Editing a nanobody against a bacterial YcgL domain protein

The target is the bacterial YcgL domain-containing protein CSA09_01350.

Target sequence: MQCTVYKSTKKQDAYIYIAIKDDFSCVPESLLKLFGEPVHVMDLDLQPERKLAQEKTAEVLQNLGEQGWHLQMPRENNWGMIKH

Starting nanobody, numbered sequentially along the chain: QVQLVESGGGLVQAGGSLRLSCAASGFTGIVLVFRWYRQAPGKEREWVAAINWEGGRTYYADSVKGRFTISRDNAKNTVYLQMNSLKPEDTAVYYCNVLEIDADLNQYTYWGQGTQVTVSA

This is the structural model for those sequences.
Amino acid sequence: MQCTVYKSTKKQDAYIYIAIKDDFSCVPESLLKLFGEPVHVMDLDLQPERKLAQEKTAEVLQNLGEQGWHLQMPRENNWGMIKH
Amino acid sequence: QVQLVESGGGLVQAGGSLRLSCAASGFTGIVLVFRWYRQAPGKEREWVAAINWEGGRTYYADSVKGRFTISRDNAKNTVYLQMNSLKPEDTAVYYCNVLEIDADLNQYTYWGQGTQVTVSA
């Protein structure tokens, strides 16, 4: 599945995945307001077997299919651990 | 705090219709998405439908497209699932789920206790 990853300008280490590059119509307006101006990071061909550094691929694919977007936040237990 | 109360379940013959409701209260953040899930005995819980709260955009699992309609009433904080052309395979406990977000982009999910839908042949 093709998707595009954007970085938040307002929240450090927050990213949003969407299915169609530059088409945020699927993303709730209140979320975009909190997320800030999206900054393109990469285009991604996300397959079920592909490993992501900080997210479960199955969860990303599920959210993209069920709601059209996936929000990735910094891990909650990142004290003393290195984020991927 | 956050409460989700499903209602509208029951027994119906195949080909019949039911309308489920999910009344929500107690949010302190911003509601983003309401969802319906269902779970048949001995099976994994499966996603059924979703509605983006503000824009009203809807999404459906392939198994229910054209038969089920998710809708909302913003004034009542209530989501509906209109289920038409019901099949015995639709027999399950139906759960309401909501995604809330706070000002720091922390996401919170909440589940209702479910409502039983039984479709007889």
């Amino acid at each position: 599945m093709q998707c595009t990853v954007y970085k938040s300008t307002k929240k450090q280490d927050a990213y949003i995945y969407i299915a169609i590059k530059d088409d945020f119509s699927c993303v709730p307006e209140s979320l975009l307001k909190l997320f800030g101006e999206p900054v393109h990071v990469m285009d991604l061909d996300l397959q079920p077997e592909r490993k992501l550094a900080q997210e479960k691929t199955a969860e990303v694919l599920q959210n993209l299919g069920e709601q059209g977007w996936h929000l990735q936040m910094p891990r909650e237990n990142n004290w003393g651990m290195i984020k991927h | 705090q956050v409460q989700l109360v499903e209602s509208g379940g029951g027994l119906v013959q195949a080909g019949g219709s039911l309308r489920l409701s999910c009344a929500a209260s107690g949010f302190t953040g911003i509601v983003l998405v309401f969802r319906w899930y269902r779970q048949a005995p001995g099976k994994e819980r499966e996603w059924v439908a979703a509605i983006n709260w503000e824009g009203g955009r809807t999404y459906y699992a392939d198994s229910v497209k054209g038969r089920f309609t998710i809708s909302r009433d913003n004034a009542k904080n209530t989501v509906y699932l209109q289920m038409n052309s019901l099949k015995p395979e639709d027999t399950a406990v139906y759960y309401c789920n909501v995604l809330e977000i706070d000002a720091d982009l922390n996401q919170y999910t909440y589940w209702g206790q479910g409502t039983q839908v039984t479709v007889s042949a």

All structures and outcomes here are computed predictions, not laboratory measurements.

1. Q: The starting design is the first reference, or best design so far. Its Asn52, in CDR2, hydrogen-bonds to the backbone of target Cys26. Is predicted binding worse or better with Asn52 to Leu? A: Better, and this becomes the reference. Leu52 and binder Val33 both settle against target Gln67, and this packing probably outweighs the lost bond.

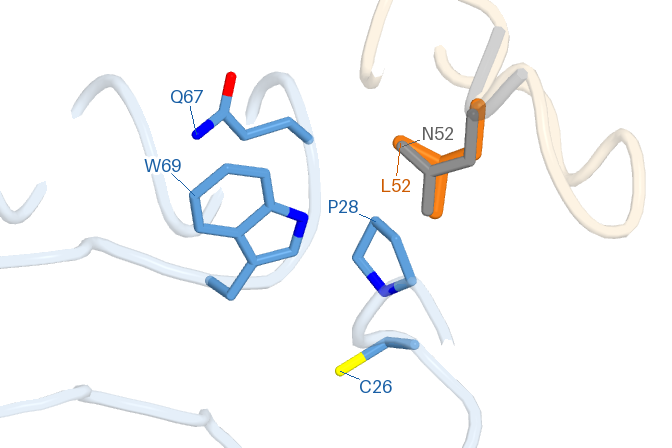
Asn52 to Leu near target Cys26 and Gln67, with the old side chain gray, the new one orange and target residues blue. Here and below, any dashes link polar atoms that lie close in one sampled model; the discussion ignores those that don't recur across predictions.

2. Q: Binder Val31, in CDR1, has no steady target contact, while Leu52 rests on target Gln67. Do Val31 to Ile and Leu52 to Asn together loosen the hold? A: Yes, the predicted hold weakens, and neither is kept. Ile31 finds no partner, Asn52 only grazes target Cys26 and Pro28, and binder Val33 leaves Gln67. Undoing step 1 may be explanation enough.

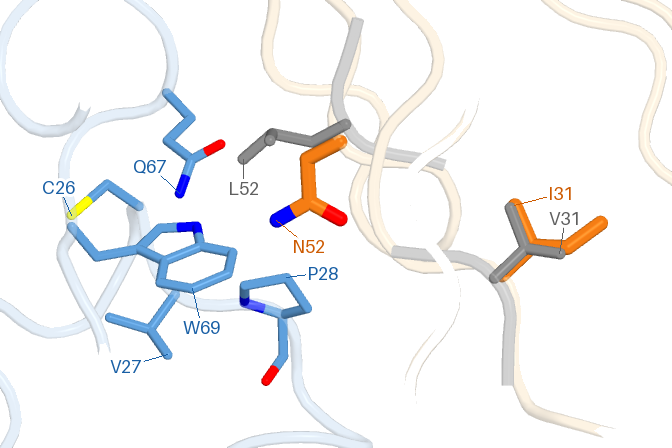
Leu52 to Asn and Val31 to Ile, with target Cys26, Pro28 and Gln67.

3. Q: In CDR2, Arg57 hydrogen-bonds to target Ser25 and lies against Cys26. In CDR3, Leu105 nestles among target Lys11, Leu34, Phe35, Leu71 and Met73. Are Arg57 to Ser and Leu105 to Phe worthwhile? A: Probably not; predicted binding falls sharply, so the reference stands. The variant has no reliable placement on the target. Serine may be too short, or phenylalanine too bulky for this largely hydrophobic pocket.

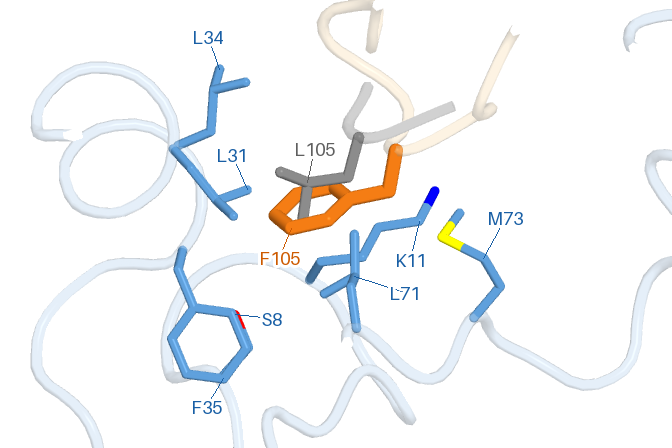
Leu105 to Phe among target Lys11, Leu34, Phe35, Leu71 and Met73.

4. Q: Binder Leu52 touches target Gln67, while Gly55, also in CDR2, makes no lasting contact. With Leu52 to Asn and Gly55 to Ser, does the variant bind less well than the reference? A: No, it is predicted to bind better, and both edits carry forward. Asn52 brushes target Cys26, Val27 and Pro28. Binder Val33 leaves target Gln67, while framework Tyr37 gains a hydrogen bond to target Glu66. Ser55 is now the only difference from the start, so it earns the credit. Lacking a steady contact itself, it may help by stiffening the loop.

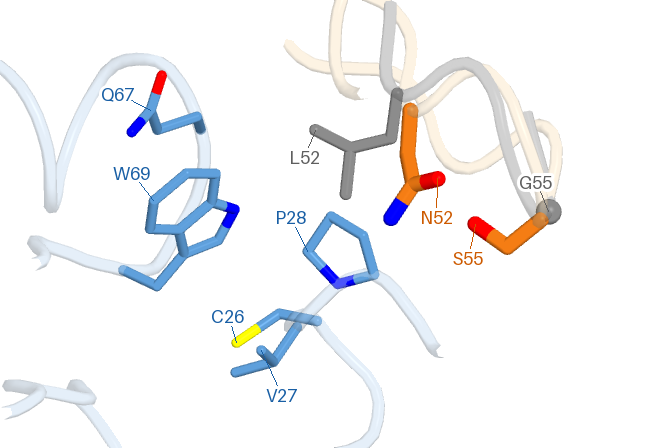
Leu52 to Asn and Gly55 to Ser, with target Cys26, Val27, Pro28 and Gln67.

5. Q: Binder Asn52 skims target Cys26, Val27 and Pro28, and Asn106, in CDR3, skims target Met73. Would Asn52 to Met with Asn106 to Tyr give a better binder? A: No, a worse one is predicted, and both are dropped. Met52 reaches target Gln67, and Tyr106 meets target Met73 and Asn77, hydrogen-bonding to the latter. Binder Tyr37 loses its bond to target Glu66, which may offset these additions, but neither edit can be singled out.

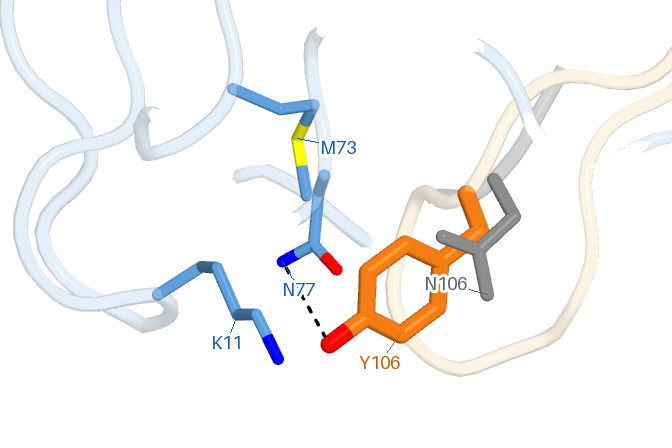
Asn106 to Tyr beside target Met73 and Asn77.

6. Q: In CDR2, Tyr59 lies against target Glu66 and Gln67 and hydrogen-bonds to the Gln67 backbone. Is modelled binding worse or better with Tyr59 to Trp? A: Better, making this the reference. The larger ring spans target Cys26, Glu66, Gln67 and Gly68. That coverage seems to outweigh losing the backbone bond, along with the bonds from binder Tyr37 and Arg57 to target Glu66 and Ser25.

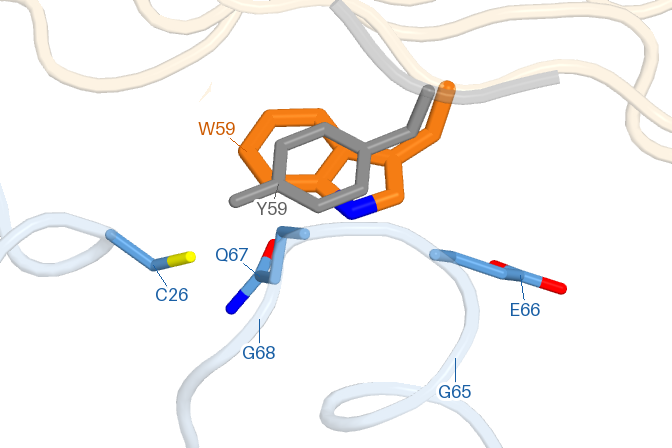
Tyr59 to Trp beside target Cys26, Glu66, Gln67 and Gly68.

7. Q: In CDR1, Leu32 sits against target Pro28, Leu31 and Trp69. Does Leu32 to Met reduce the hold? A: No, the predicted hold is about the same, and Leu32 stays. Met32 keeps Pro28 and Leu31 but misses Trp69. Binder Val33, Ile101 and Leu105 pick up target Gln67, Leu31 and Leu71 respectively, perhaps compensating.

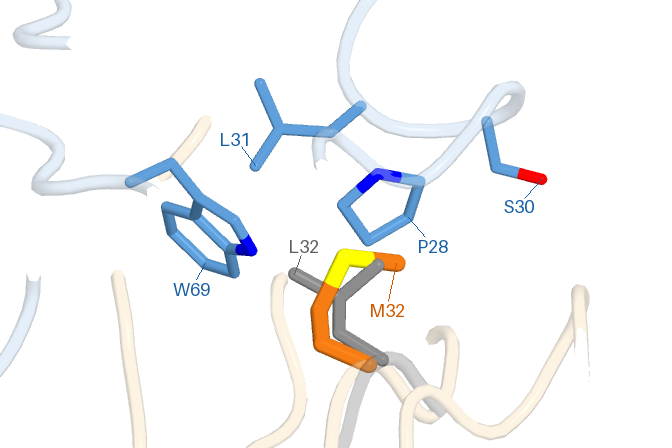
Leu32 to Met near target Pro28, Leu31 and Trp69.

8. Q: In CDR3, Gln107 rests on target Leu71 and hydrogen-bonds to its backbone. Is Gln107 to Arg worth making? A: Probably not; binding is predicted to fall, so Gln107 remains. Arginine keeps both interactions, and binder Ile101 gains target Leu31 and Leu34, so the contacts do not explain the decline. A charge beside hydrophobic residues may be costly.

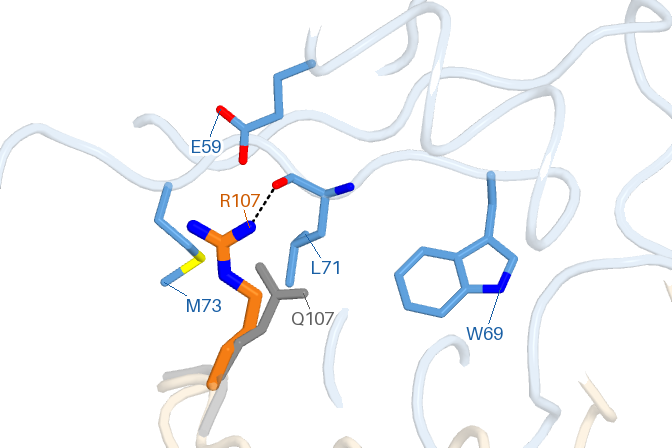
Gln107 to Arg near target Trp69, Leu71 and Met73.

9. Q: Ala50, in CDR2, makes only glancing contact with target Glu66. Does the Ala50 to Phe variant bind less well than the reference? A: Yes, far less well in the prediction, and it is discarded. Phe50 presses on target Gln67. Binder Arg57 regains its bond to target Ser25, but binder Leu32 loses target Trp69. The ring probably needs more room than this site offers.

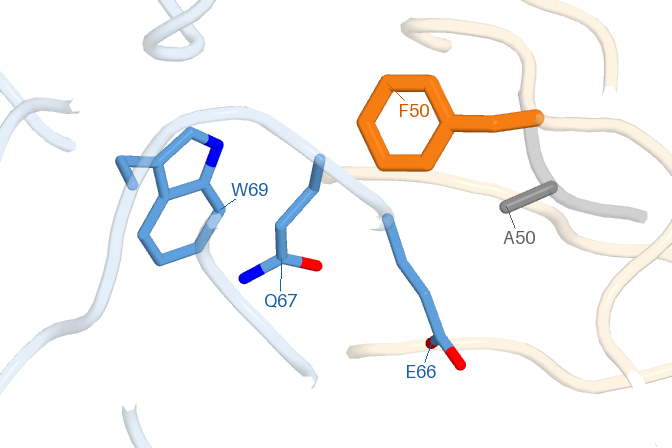
Ala50 to Phe near target Glu66, Gln67 and Trp69.

10. Q: In CDR1, Arg35 hydrogen-bonds to target Gln67. In CDR3, Asp104 lightly touches target Lys11 and Met73. Would Arg35 to Lys with Asp104 to Ser make a better binder? A: Yes, a better one is predicted, and it becomes the reference. Lys35 keeps the Gln67 bond and adds a salt bridge to target Glu66, while Ser104 stays peripheral. Binder Tyr37 and Arg57 again bond to target Glu66 and Ser25. The charge pair is a plausible cause, though the edits are not tested separately.

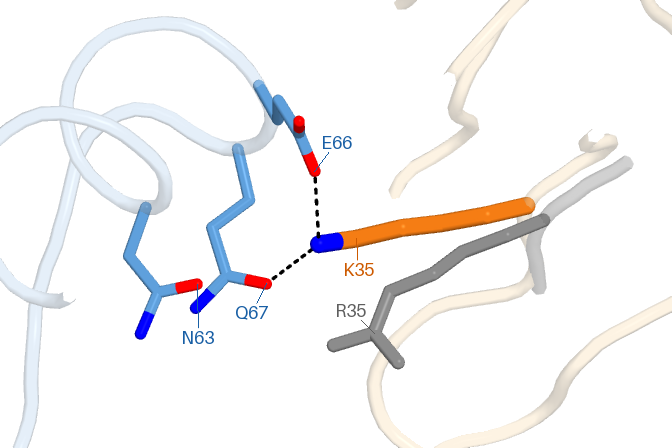
Arg35 to Lys beside target Glu66 and Gln67.

11. Q: Binder Lys35 bonds with target Glu66 and Gln67, and binder Trp59 covers both of them and Cys26. Is predicted binding worse or better with Lys35 to Arg and Trp59 to Tyr? A: Worse, so the reference holds. Arg35 keeps only the Gln67 bond, and Tyr59 trades Cys26 for a bond to the Gln67 backbone. This fits the proposed value of the salt bridge and larger ring, without separating them.

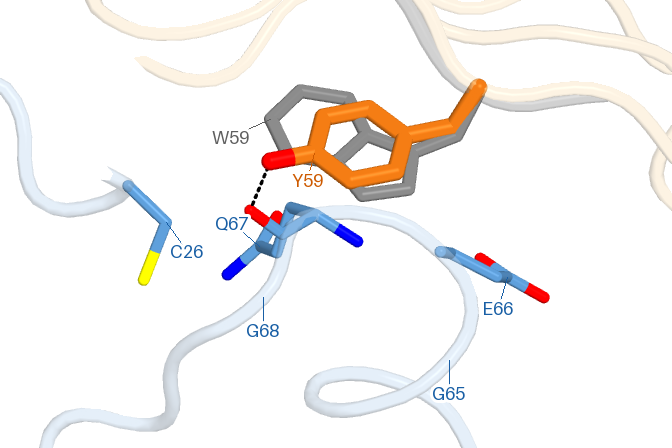
Trp59 to Tyr beside target Cys26, Glu66 and Gln67.

12. Q: Binder Leu32 contacts target Pro28, Leu31 and Trp69. Does Leu32 to Pro weaken the hold? A: Yes, the modelled hold is much weaker, and Leu32 stays. Pro32 loses target Leu31, although binder Ile30 gains target Leu31 and Leu34, and binder Glu54 gains target Pro28. Since flexible methionine is tolerated here, proline's short reach or backbone constraint is the likely problem.

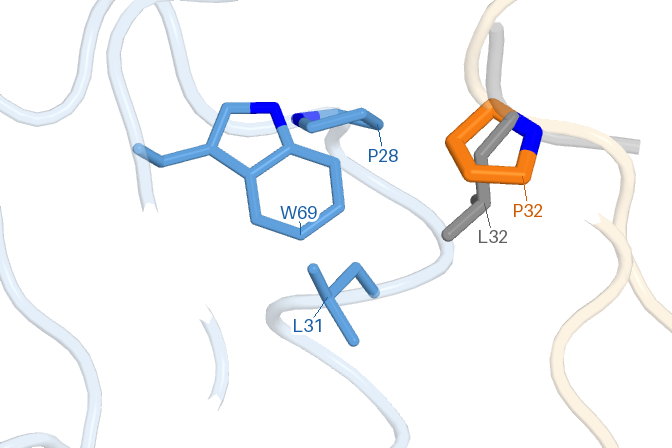
Leu32 to Pro near target Pro28, Leu31 and Trp69.

13. Q: Tyr110, in CDR3, has no persistent target contact. Is Tyr110 to Asn worthwhile? A: Not for binding; little change is expected, and it is not adopted. Asn110 also stays clear of the target, which probably explains the indifference.

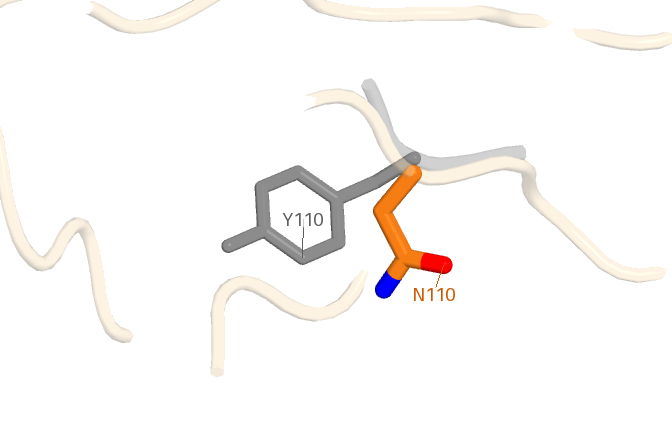
Tyr110 to Asn, with no target residue close enough to draw.

14. Q: Ala103, in CDR3, just brushes target Leu34. Does the Ala103 to Ser variant bind less well than the reference? A: No, about as well by prediction, and Ala103 remains. Serine makes the same faint contact, and its hydroxyl apparently adds nothing useful.

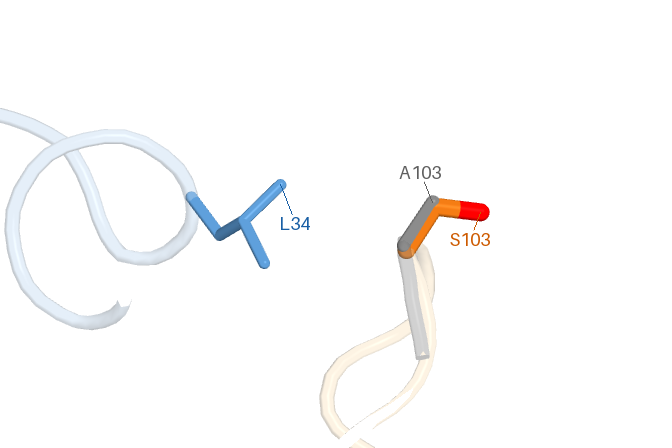
Ala103 to Ser beside target Leu34.

15. Q: Binder Arg57 bonds to target Ser25 and leans on Cys26, while binder Ala103 grazes target Leu34. Would Arg57 to Lys with Ala103 to Val give a better binder? A: No, an equivalent one is predicted, and neither is kept. Lys57 retains Cys26 without the Ser25 bond, and Val103 still only grazes Leu34. That bond appears dispensable, unless the edits offset each other.

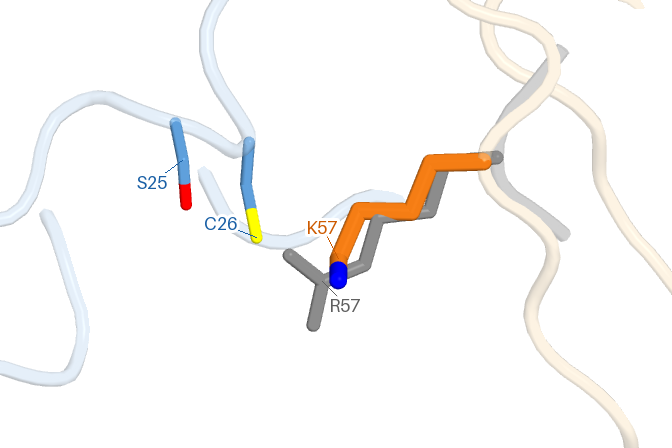
Arg57 to Lys near target Ser25 and Cys26.

16. Q: Binder Lys35 engages target Glu66 and Gln67. In CDR2, Glu54 hydrogen-bonds to the backbone of target Glu29 and Ser30, and to the Ser30 side chain. Is predicted binding worse or better with Lys35 to Gln and Glu54 to Tyr? A: Far worse, and both are dropped. No dependable bound arrangement emerges. Glutamine cannot form the salt bridge, and tyrosine is unlikely to replace a carboxylate accepting several hydrogen bonds at the start of a helix. Either could be responsible.

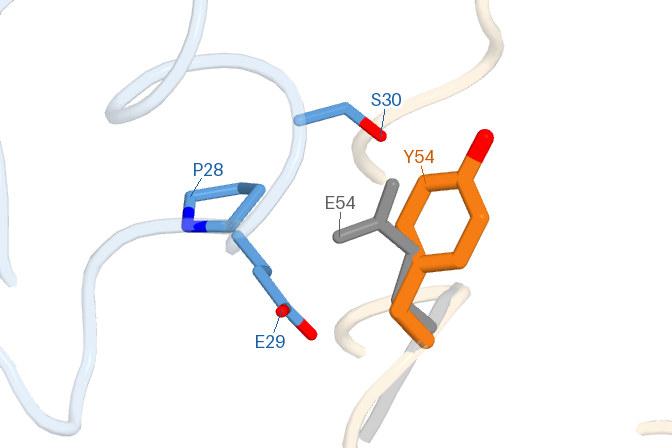
Glu54 to Tyr, laid onto the earlier design's pose, near target Pro28, Glu29 and Ser30.

17. Q: Binder Ala103 is in marginal contact with target Leu34. Does Ala103 to Met reduce the hold? A: No, the predicted hold is essentially unchanged, and the reference stands. Met103 reaches far enough to pack against Leu34, but contact at this seemingly peripheral site brings no clear benefit.

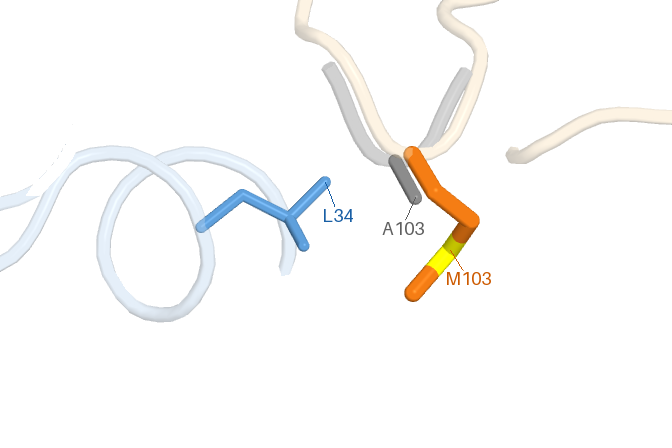
Ala103 to Met beside target Leu34.

The best design comes from step 10 and carries Arg35 to Lys, Gly55 to Ser, Tyr59 to Trp and Asp104 to Ser. It is predicted to bind far better than the start, with a confidently modelled interface.

Final sequence: QVQLVESGGGLVQAGGSLRLSCAASGFTGIVLVFKWYRQAPGKEREWVAAINWESGRTWYADSVKGRFTISRDNAKNTVYLQMNSLKPEDTAVYYCNVLEIDASLNQYTYWGQGTQVTVSA

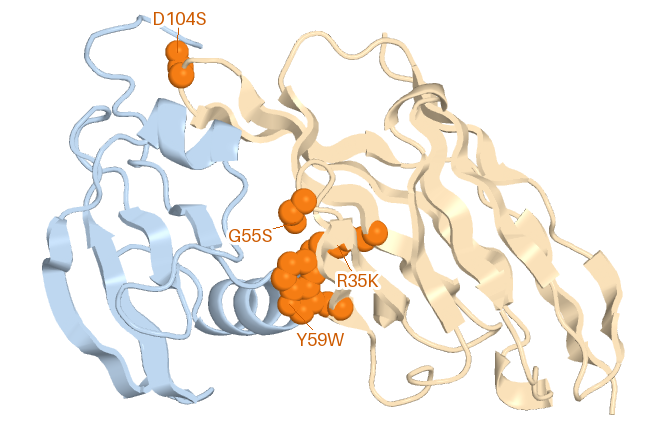
The final complex, with the target pale blue, the binder pale orange and side chains that differ from the start as orange spheres.

Around target Glu66 and Gln67, the predictions favor lysine at binder position 35 for charge pairing and a broad tryptophan at 59, supported by framework Tyr37 and Trp47. The target's hydrophobic surface suits aliphatic side chains: binder Leu32 or Met32 against Pro28 and Leu31, Leu99 against Trp69, and Leu105 against Leu34, Phe35 and Met73. Binder Glu54 and neutral Gln107 supply hydrogen bonds to the target backbone. Within CDR2, the predictions favor a small residue at 50, serine at 55 and probably a long side chain at 57, while binder positions 103 and 110 tolerate the changes tried.

They disfavor binder Pro32, Phe50 and Arg107, as well as the pairs Ser57 with Phe105, Gln35 with Tyr54, and Met52 with Tyr106. Extra contacts alone do not guarantee better predicted binding.